# Antibody contacts with a nucleotidyltransferase domain

The target was a nucleotidyltransferase domain-containing protein from Gammaproteobacteria.

Target sequence: MLRKVFQQYPEIERVKLYGSRAKGTYNERSDIDLVAYGEQINRDIIAAVLLDLDDSDIPYQIDLQNYHDLKNRNLVDHIDRVGIEIFHRSTD

Starting antibody Fv, numbered sequentially along each chain: VH: EVQLQQSGPELVKPGASVKMSCKASGYSIKNRFSHWVKQKPGQGLEWIGYINPVVGLIKYNEKFKGKATLTSDKSSSTAYMELSSLASEDSAVYYCARRKGVGFLLYWGQGTLVTVSA VL: NIMMTQSPSSLAVSAGEKVTMSCKSSQSLAITGDGDNSFAWYQQKPGQSPKLLIYWASNRASGVPDRFTGSGSGTDFTLTISSVQAEDLAVYYCHQNYDWYTFGGGTKLEIK

Co-folded model of the target and the binder:
């Protein structure tokens, strides 16, 4: 389901799954923390993806960030070290 | 259940503009994307673009940038397409279509015939 | 741009015969890590709007008879009608939504 949603947006080149522990709060509500990569990603694309995910039967709370918008160096380093690629768009 | 009702046929002169409508009824929120498809008489299907008014996302096939303008009215569940600077090659049936969930175009309007006549 | 090439452009068969038509894409339509293909077949009967026939390459849309079978993956896709009926007179279009949206040129099916 996630990959089918991401496939609908050519602007999304890759998506990684990362943990929420880098946020450091027990009140964090997202069950699945995702980061999207792509030079053409803007807030409209992120909002459209989240809207499609909310309309699906996925029973988890999903957070999606644009990698190029991340300001927290510790979070970026965490993603780069431990992020698991769950989607990539083939160009071949 | 879901019905897409398009506006009636248009007979127009070269250089004019036309604005057509596509009203959705019978189903709601999960059909937010309105797609538009062109079909010239006796020819195949060509994707024009889509609009999602909920999040403000609009995309065009590069061939139709400057020709087509997509807008919508959320309160009436109506999508609009305006074609500008009409020429004979713009004579076609224009369909609106909506996807079901994440996928393919399940719901189609009846088409709007545009005839550009000198 | 993903090119979609259908063959044949037209064919005529007798009712009850088996029909196979082909669609080839210029690049793979398989979703990485998913196994599903961003590929569909549409049917357009004379004077009607297109109708979704097969989605995700092999799934029949609601109300589509089981004589219609979609198969293939990657770059090569096939629509098979196991026993053609008179009401199957239509143009059949393949479609990709892997990268933007492209239709094939169509295969016109006529019944003798």
């Amino acid at each position: 389901m996630l990959r089918k949603v991401f496939q609908q947006y050519p602007e999304i080149e890759r998506v990684k799954l990362y943990g929420s522990r880098a946020k450091g709060t027990y009140n964090e509500r997202s069950d699945i923390d995702l980061v999207a990569y792509g030079e053409q990603i803007n807030r409209d694309i992120i909002a459209a993806v989240l809207l499609d995910l909310d309309d699906s039967d996925i029973p988890y709370q999903i957070d999606l960030q644009n990698y190029h918008d991340l300001k927290n160096r510790n979070l970026v380093d965490h993603i780069d070290r431990v992020g698991i690629e769950i989607f990539h768009r083939s160009t071949d | 259940e879901v019905q897409l009702q398009q506006s009636g046929p248009e007979l127009v002169k070269p250089g004019a503009s036309v604005k057509m409508s596509c009203k959705a009824s019978g189903y709601s929120i999960k059909n937010r994307f309105s797609h538009w498809v062109k079909q010239k008489p006796g020819q195949g299907l060509e994707w024009i673009g889509y609009i999602n008014p909920v999040v403000g996302l609009i995309k065009y096939n590069e061939k139709f940038k400057g020709k087509a303008t997509l807008t919508s009215d959320k309160s009436s569940s109506t999508a609009y397409m305006e074609l500008s600077s009409l020429a004979s090659e713009d004579s076609a049936v224009y369909y609106c279509a909506r996807r079901k969930g994440v996928g393919f175009l399940l719901y189609w309007g009846q088409g709007t015939l545009v005839t550009v006549s000198a | 741009n993903i090119m979609m090439t259908q063959s044949p452009s037209s064919l005529a068969v007798s009712a009850g015969e088996k029909v196979t038509m082909s669609c080839k894409s210029s690049q793979s339509l398989a979703i990485t890590g998913d196994g599903d293909n961003s590929f569909a077949w549409y049917q357009q009967k004379p004077g009607q709007s297109p109708k979704l026939l097969i989605y995700w390459a092999s799934n029949r849309a609601s109300g589509v008879p089981d004589r219609f079978t979609g198969s293939g993956s990657g770059t090569d896709f096939t629509l098979t009608i196991s026993s053609v009926q008179a009401e199957d007179l239509a143009v059949y279009y393949c479609h990709q939504n892997y990268d933007w949206y492209t239709f094939g040129g169509g295969t016109k099916l006529e019944i003798k």

All structures here were computed, so the binding outcomes drawn from them are predictions rather than measurements.

## The light chain and the N-terminal helix

The first mutant, light-chain I31W + D34A, was expected to reduce affinity sharply relative to the starting design, the initial reference. In CDR-L1, Ile31 had rested against target Arg3, Lys4 and Gln7, while Asp34 formed a salt bridge with Lys4. The mutant could not be placed reliably on the target. Added bulk, lost charge or both may have been responsible.

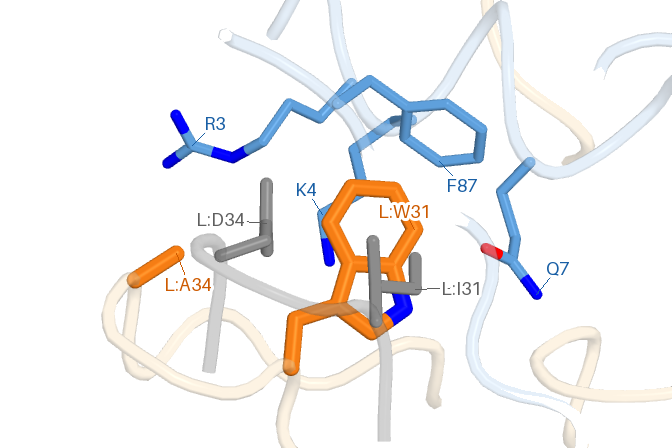
Light-chain I31W + D34A near target Arg3, Lys4 and Gln7, with old side chains gray, new ones orange and target residues blue. Each close-up shows one of several predicted models, with close polar atoms joined by dashes; a bond that most other predictions lack is treated as absent in the text.

With light-chain I31F + D34E, predicted binding was also much weaker, and the binding mode was uncertain. Glutamate preserved the negative charge, so charge alone was apparently insufficient. The aromatic ring or the longer acid may have fitted the helix poorly.

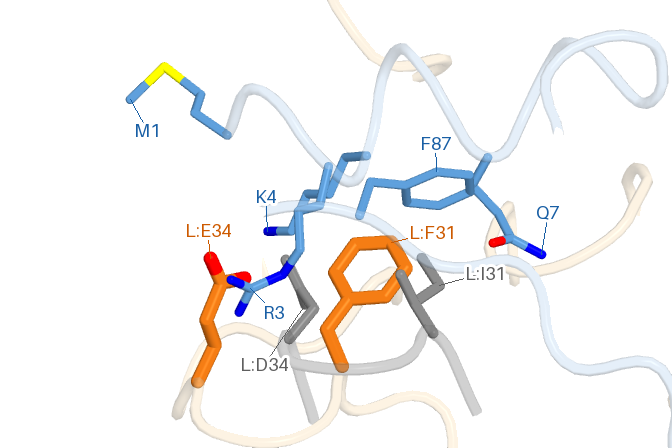
Light-chain I31F + D34E near target Arg3, Lys4 and Gln7.

Heavy-chain G103Q + light-chain S38R was predicted to diminish binding greatly, and gave no dependable complex. The original small residues had only grazed target Gln8 and Gln7, respectively. Larger ones may have lacked room, and arginine added positive charge near an already basic helix.

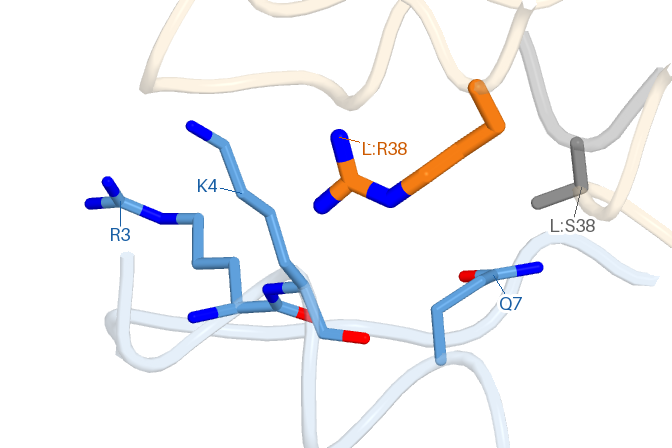
Light-chain S38R with target Arg3, Lys4 and Gln7.

For heavy-chain L57M + V102W with light-chain W56H, expected affinity fell steeply. Heavy-chain Leu57 had contacted target Ile45, and Val102 had nestled against target Lys4, Val5 and Gln8. Light-chain Trp56 had covered Lys4. With no trustworthy model of the mutant, the loss could not be assigned to any one packing site.

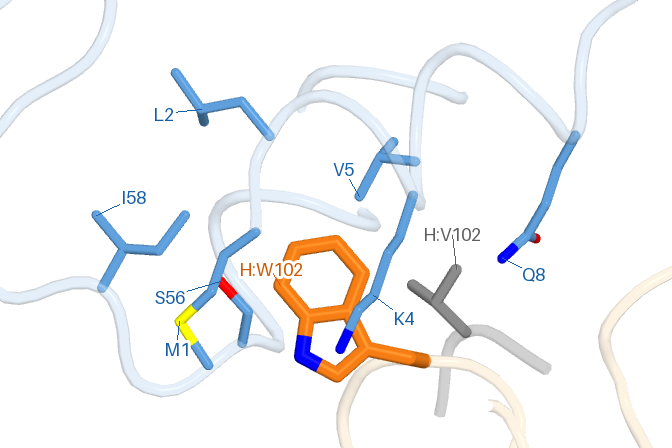
Heavy-chain V102W with target Lys4, Val5 and Gln8.

Light-chain D34E + N97D gave weaker predicted binding and an unresolved orientation. The substitutions lengthened the salt-bridge partner of target Lys4 and put a charge on the CDR-L3 residue that had hydrogen-bonded to target Gln8. Either could have upset the polar pairing.

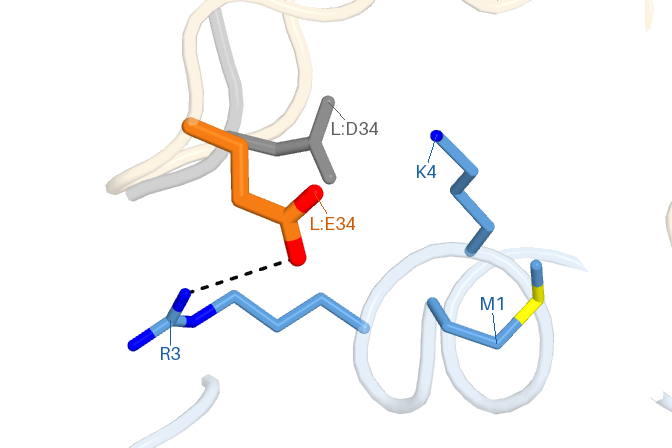
Light-chain D34E with target Met1, Arg3 and Lys4.

Heavy-chain K59D + light-chain N97R was expected to reduce affinity, again without a reliable complex. Lys59 had formed a salt bridge with target Glu11, which aspartate would tend to repel. Arginine replaced the compact amide facing target Gln8 with a long, charged group. The reference stayed unchanged.

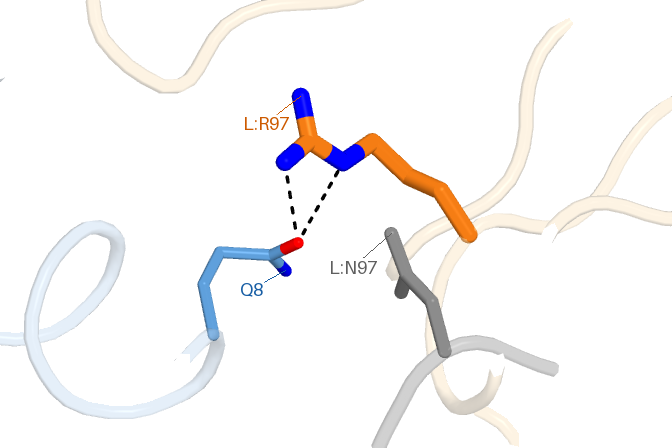
Light-chain N97R with target Gln8.

## CDR-H3 and its neighbors across both helices

Heavy-chain N52F + V102Y left predicted binding about the same and was not kept. Where Asn52 had brushed target Leu51, phenylalanine packed against both Ala48 and Leu51. Tyr102 traded the valine's contacts for target Met1 and Ser56, with a backbone hydrogen bond to the latter. Heavy-chain Arg98 gained a salt bridge to target Asp55, but heavy-chain Val54 left target Leu51 and light-chain Thr32 stopped packing against target His88. Gains and losses may have canceled.

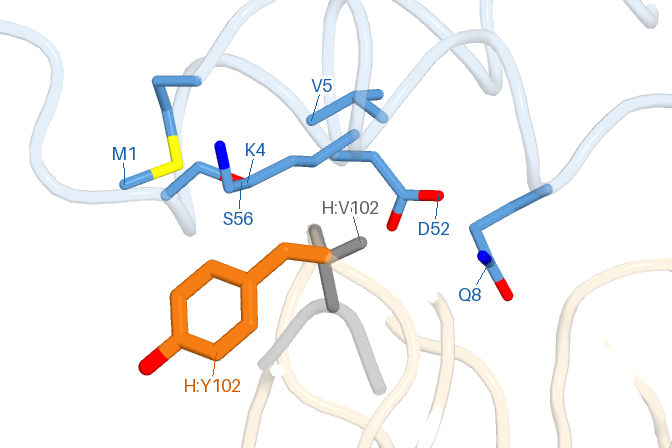
Heavy-chain V102Y with target Met1, Lys4, Val5, Gln8 and Ser56.

Heavy-chain G101A + light-chain N97H was predicted to boost binding and became the reference. Gly101 had made no lasting contact, whereas alanine lay against target Asp52, Asp55 and Ser56 and hydrogen-bonded through its backbone to Gln8 and Asp55. His97 lost the asparagine's bond to target Gln8, but the heavy-chain Gly103 backbone gained one. The added methyl group may have steadied CDR-H3, although neither substitution was tested alone.

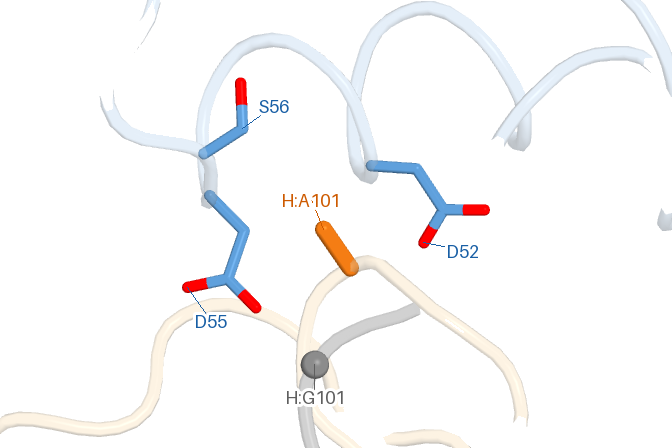
Heavy-chain G101A with target Asp52, Asp55 and Ser56.

Predicted binding was far weaker for heavy-chain K100N + light-chain D34S. Asn100 lost the lysine's slight contact with target Asp52 and Asp55, and Ser34 gave up the salt bridge to target Lys4. Heavy-chain Ala101 also lost its backbone hydrogen bonds. New bonds to target Gln8 and His88 apparently did not make up for removing complementary charges from both helices.

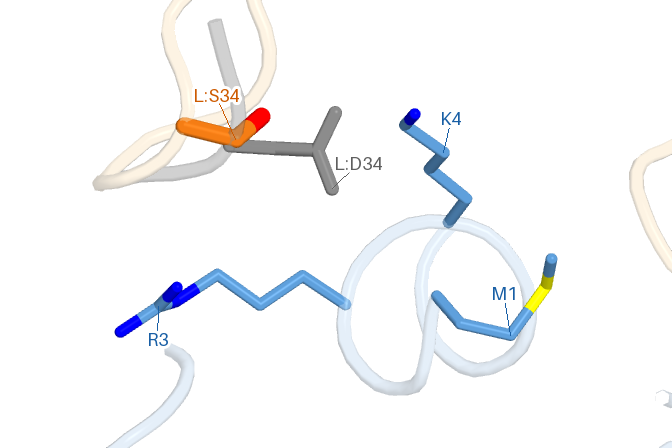
Light-chain D34S with target Met1, Arg3 and Lys4.

A large drop in expected affinity followed heavy-chain G103T + light-chain Y98Q, with no convincing bound arrangement. The Gly103 backbone had bonded to target Gln8, while Tyr98 had packed against target Gln7 and bonded to it through its backbone. Branched threonine may have distorted CDR-H3, and glutamine lacked the ring's broad packing surface.

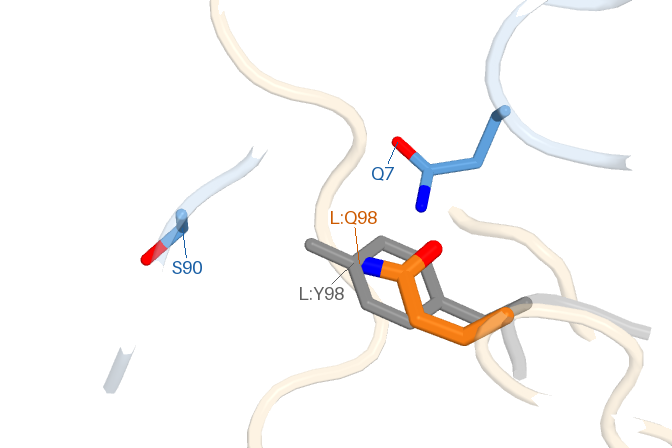
Light-chain Y98Q with target Gln7 and Ser90.

## The heavy-chain loops and the light-chain rim

Heavy-chain V54E + V102G with light-chain T32P was expected to enhance affinity, and this mutant became the reference. Glu54 kept the valine's contact with target Leu51, while Gly102 only skimmed the N-terminal helix. Pro32 lay against target Ser90, where threonine had met His88. Heavy-chain Phe33 gained packing with target Ala48 and Asp52, and heavy-chain Lys100 bonded to the target Asp55 backbone, although heavy-chain Ala101 lost some contacts. Glycine may have let CDR-H3 resettle while proline stiffened CDR-L1.

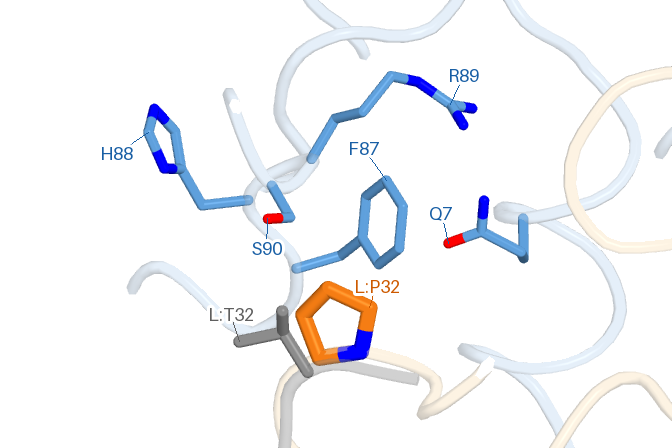
Light-chain T32P with target His88, Arg89 and Ser90.

Heavy-chain L57I with light-chain G33D + D36S was predicted to diminish binding. Ile57 added target Asp44 to the existing Ile45 contact, and Asp33 preserved the backbone bond to target Arg3. Ser36, however, offered target Lys4 only a hydrogen bond in place of packing and a salt bridge. That was a plausible cause, since the new acid at position 33 formed no replacement bridge.

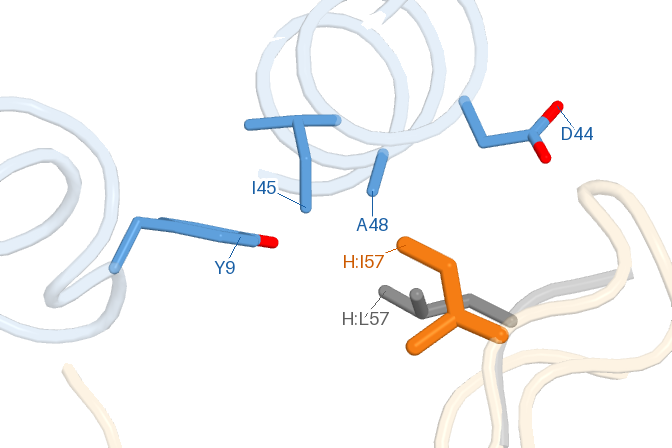
Heavy-chain L57I with target Asp44, Ile45 and Ala48.

For heavy-chain K30Y + F33L with light-chain S38T, predicted binding was much weaker and the placement unreliable. Lys30 had been in marginal contact with target Asp54 and Asp55, as had Ser38 with target Gln7 and Gln8. Phe33 had packed against target Ala48 and Asp52, making the loss of its ring one likely contributor.

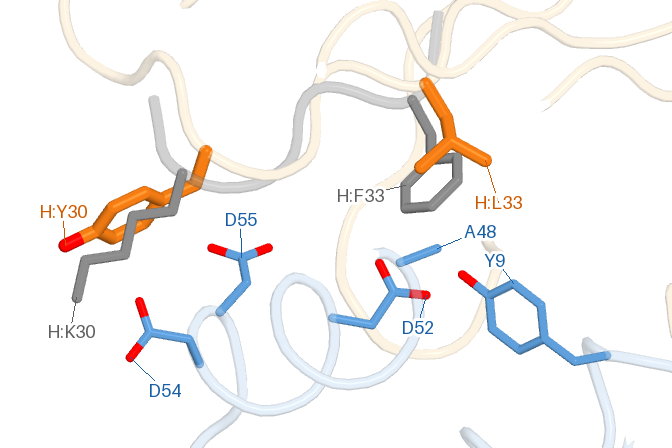
Heavy-chain K30Y + F33L with target Ala48, Asp52, Asp54 and Asp55.

The double reversion, heavy-chain G102V + light-chain P32T, was expected to reduce affinity. Both restored residues met the target only lightly, and the proline's packing against target Ser90 was gone. Although heavy-chain Ala101 recovered its bond to target Gln8, the contacts recently gained by heavy-chain Phe33 and Lys100 disappeared. Because Glu54 remained, this suggested that Gly102, Pro32 or both supported those contacts.

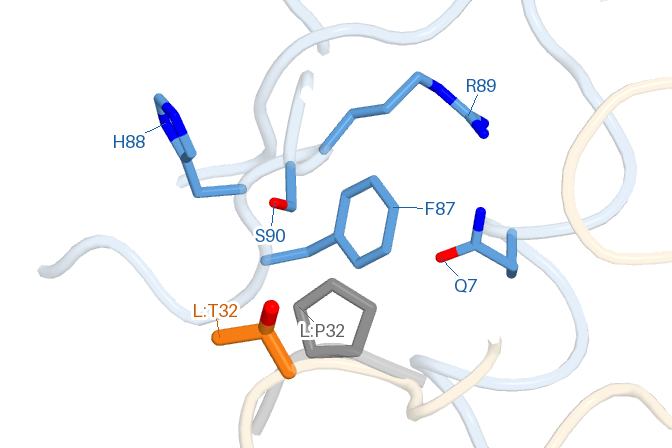
Light-chain P32T with target His88, Arg89 and Ser90.

With heavy-chain N52H + light-chain D99Y, predicted binding was stronger, and both substitutions were kept. His52 remained peripheral, just reaching target Ala48 and Leu51. Tyr99 packed against target Pro10, which aspartate had hardly reached, and aromatic rings generally pair well with proline. Heavy-chain Asn31 and Phe33 gained packing with target Leu51 and Tyr9, respectively, while heavy-chain Arg99 lost a hydrogen bond to Tyr9. The tyrosine offered the clearer explanation, but its effect was not isolated.

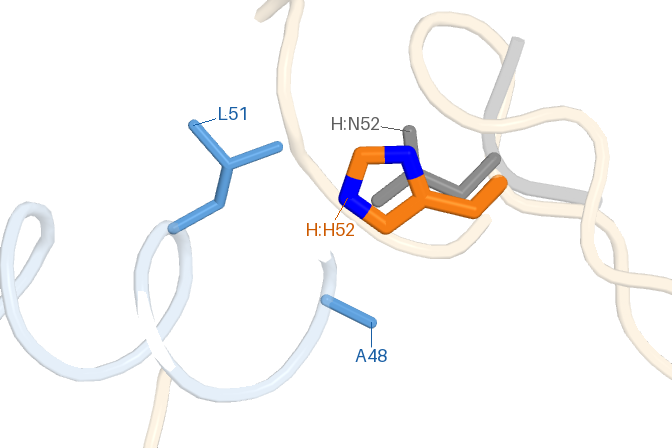
Heavy-chain N52H with target Ala48 and Leu51.

## The whole interface

The best design carried heavy-chain N52H + V54E + G101A + V102G and light-chain T32P + N97H + D99Y. Its interface was modeled with confidence, and its predicted binding was far stronger than that of the starting design.

Final sequences: VH: EVQLQQSGPELVKPGASVKMSCKASGYSIKNRFSHWVKQKPGQGLEWIGYIHPEVGLIKYNEKFKGKATLTSDKSSSTAYMELSSLASEDSAVYYCARRKAGGFLLYWGQGTLVTVSA VL: NIMMTQSPSSLAVSAGEKVTMSCKSSQSLAIPGDGDNSFAWYQQKPGQSPKLLIYWASNRASGVPDRFTGSGSGTDFTLTISSVQAEDLAVYYCHQHYYWYTFGGGTKLEIK

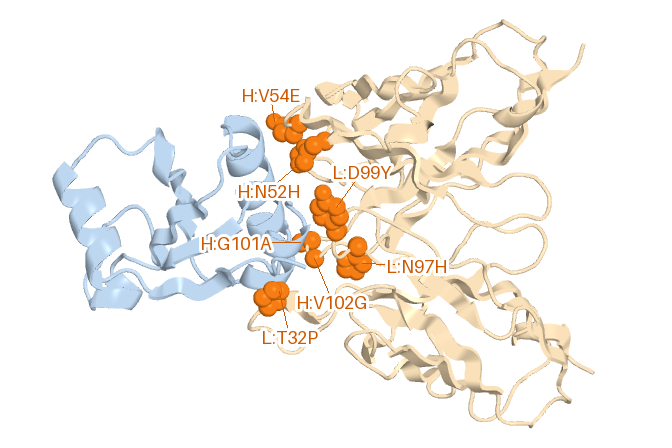
The final complex, with the target pale blue, the binder pale orange and side chains differing from the start shown as orange spheres.

The predictions favored complementary charges: light-chain Asp34 and Asp36 for target Lys4, and heavy-chain Arg32, Lys59, Arg99 and Lys100 for target Glu11, Asp52 and Asp55. They also favored aliphatic packing by light-chain Ile31 on the N-terminal helix and by heavy-chain Val55 and Leu57 on the other helix. Aromatic rings suited heavy-chain position 33 at target Tyr9 and Ala48, and light-chain positions 56, 98, 99 and 100 at target Lys4, Gln7 and Pro10. Small residues at heavy-chain positions 101 to 103 accompanied the best predictions, as did light-chain Pro32 beside the target's C-terminal residues and light-chain His97 at target Gln8.

Since every mutant combined substitutions, the cautions remained inferences. The predictions argued against replacing light-chain Asp34, even with glutamate, removing other salt bridges, putting a charge at light-chain position 97, or enlarging light-chain Ile31, light-chain Ser38 or heavy-chain Gly103.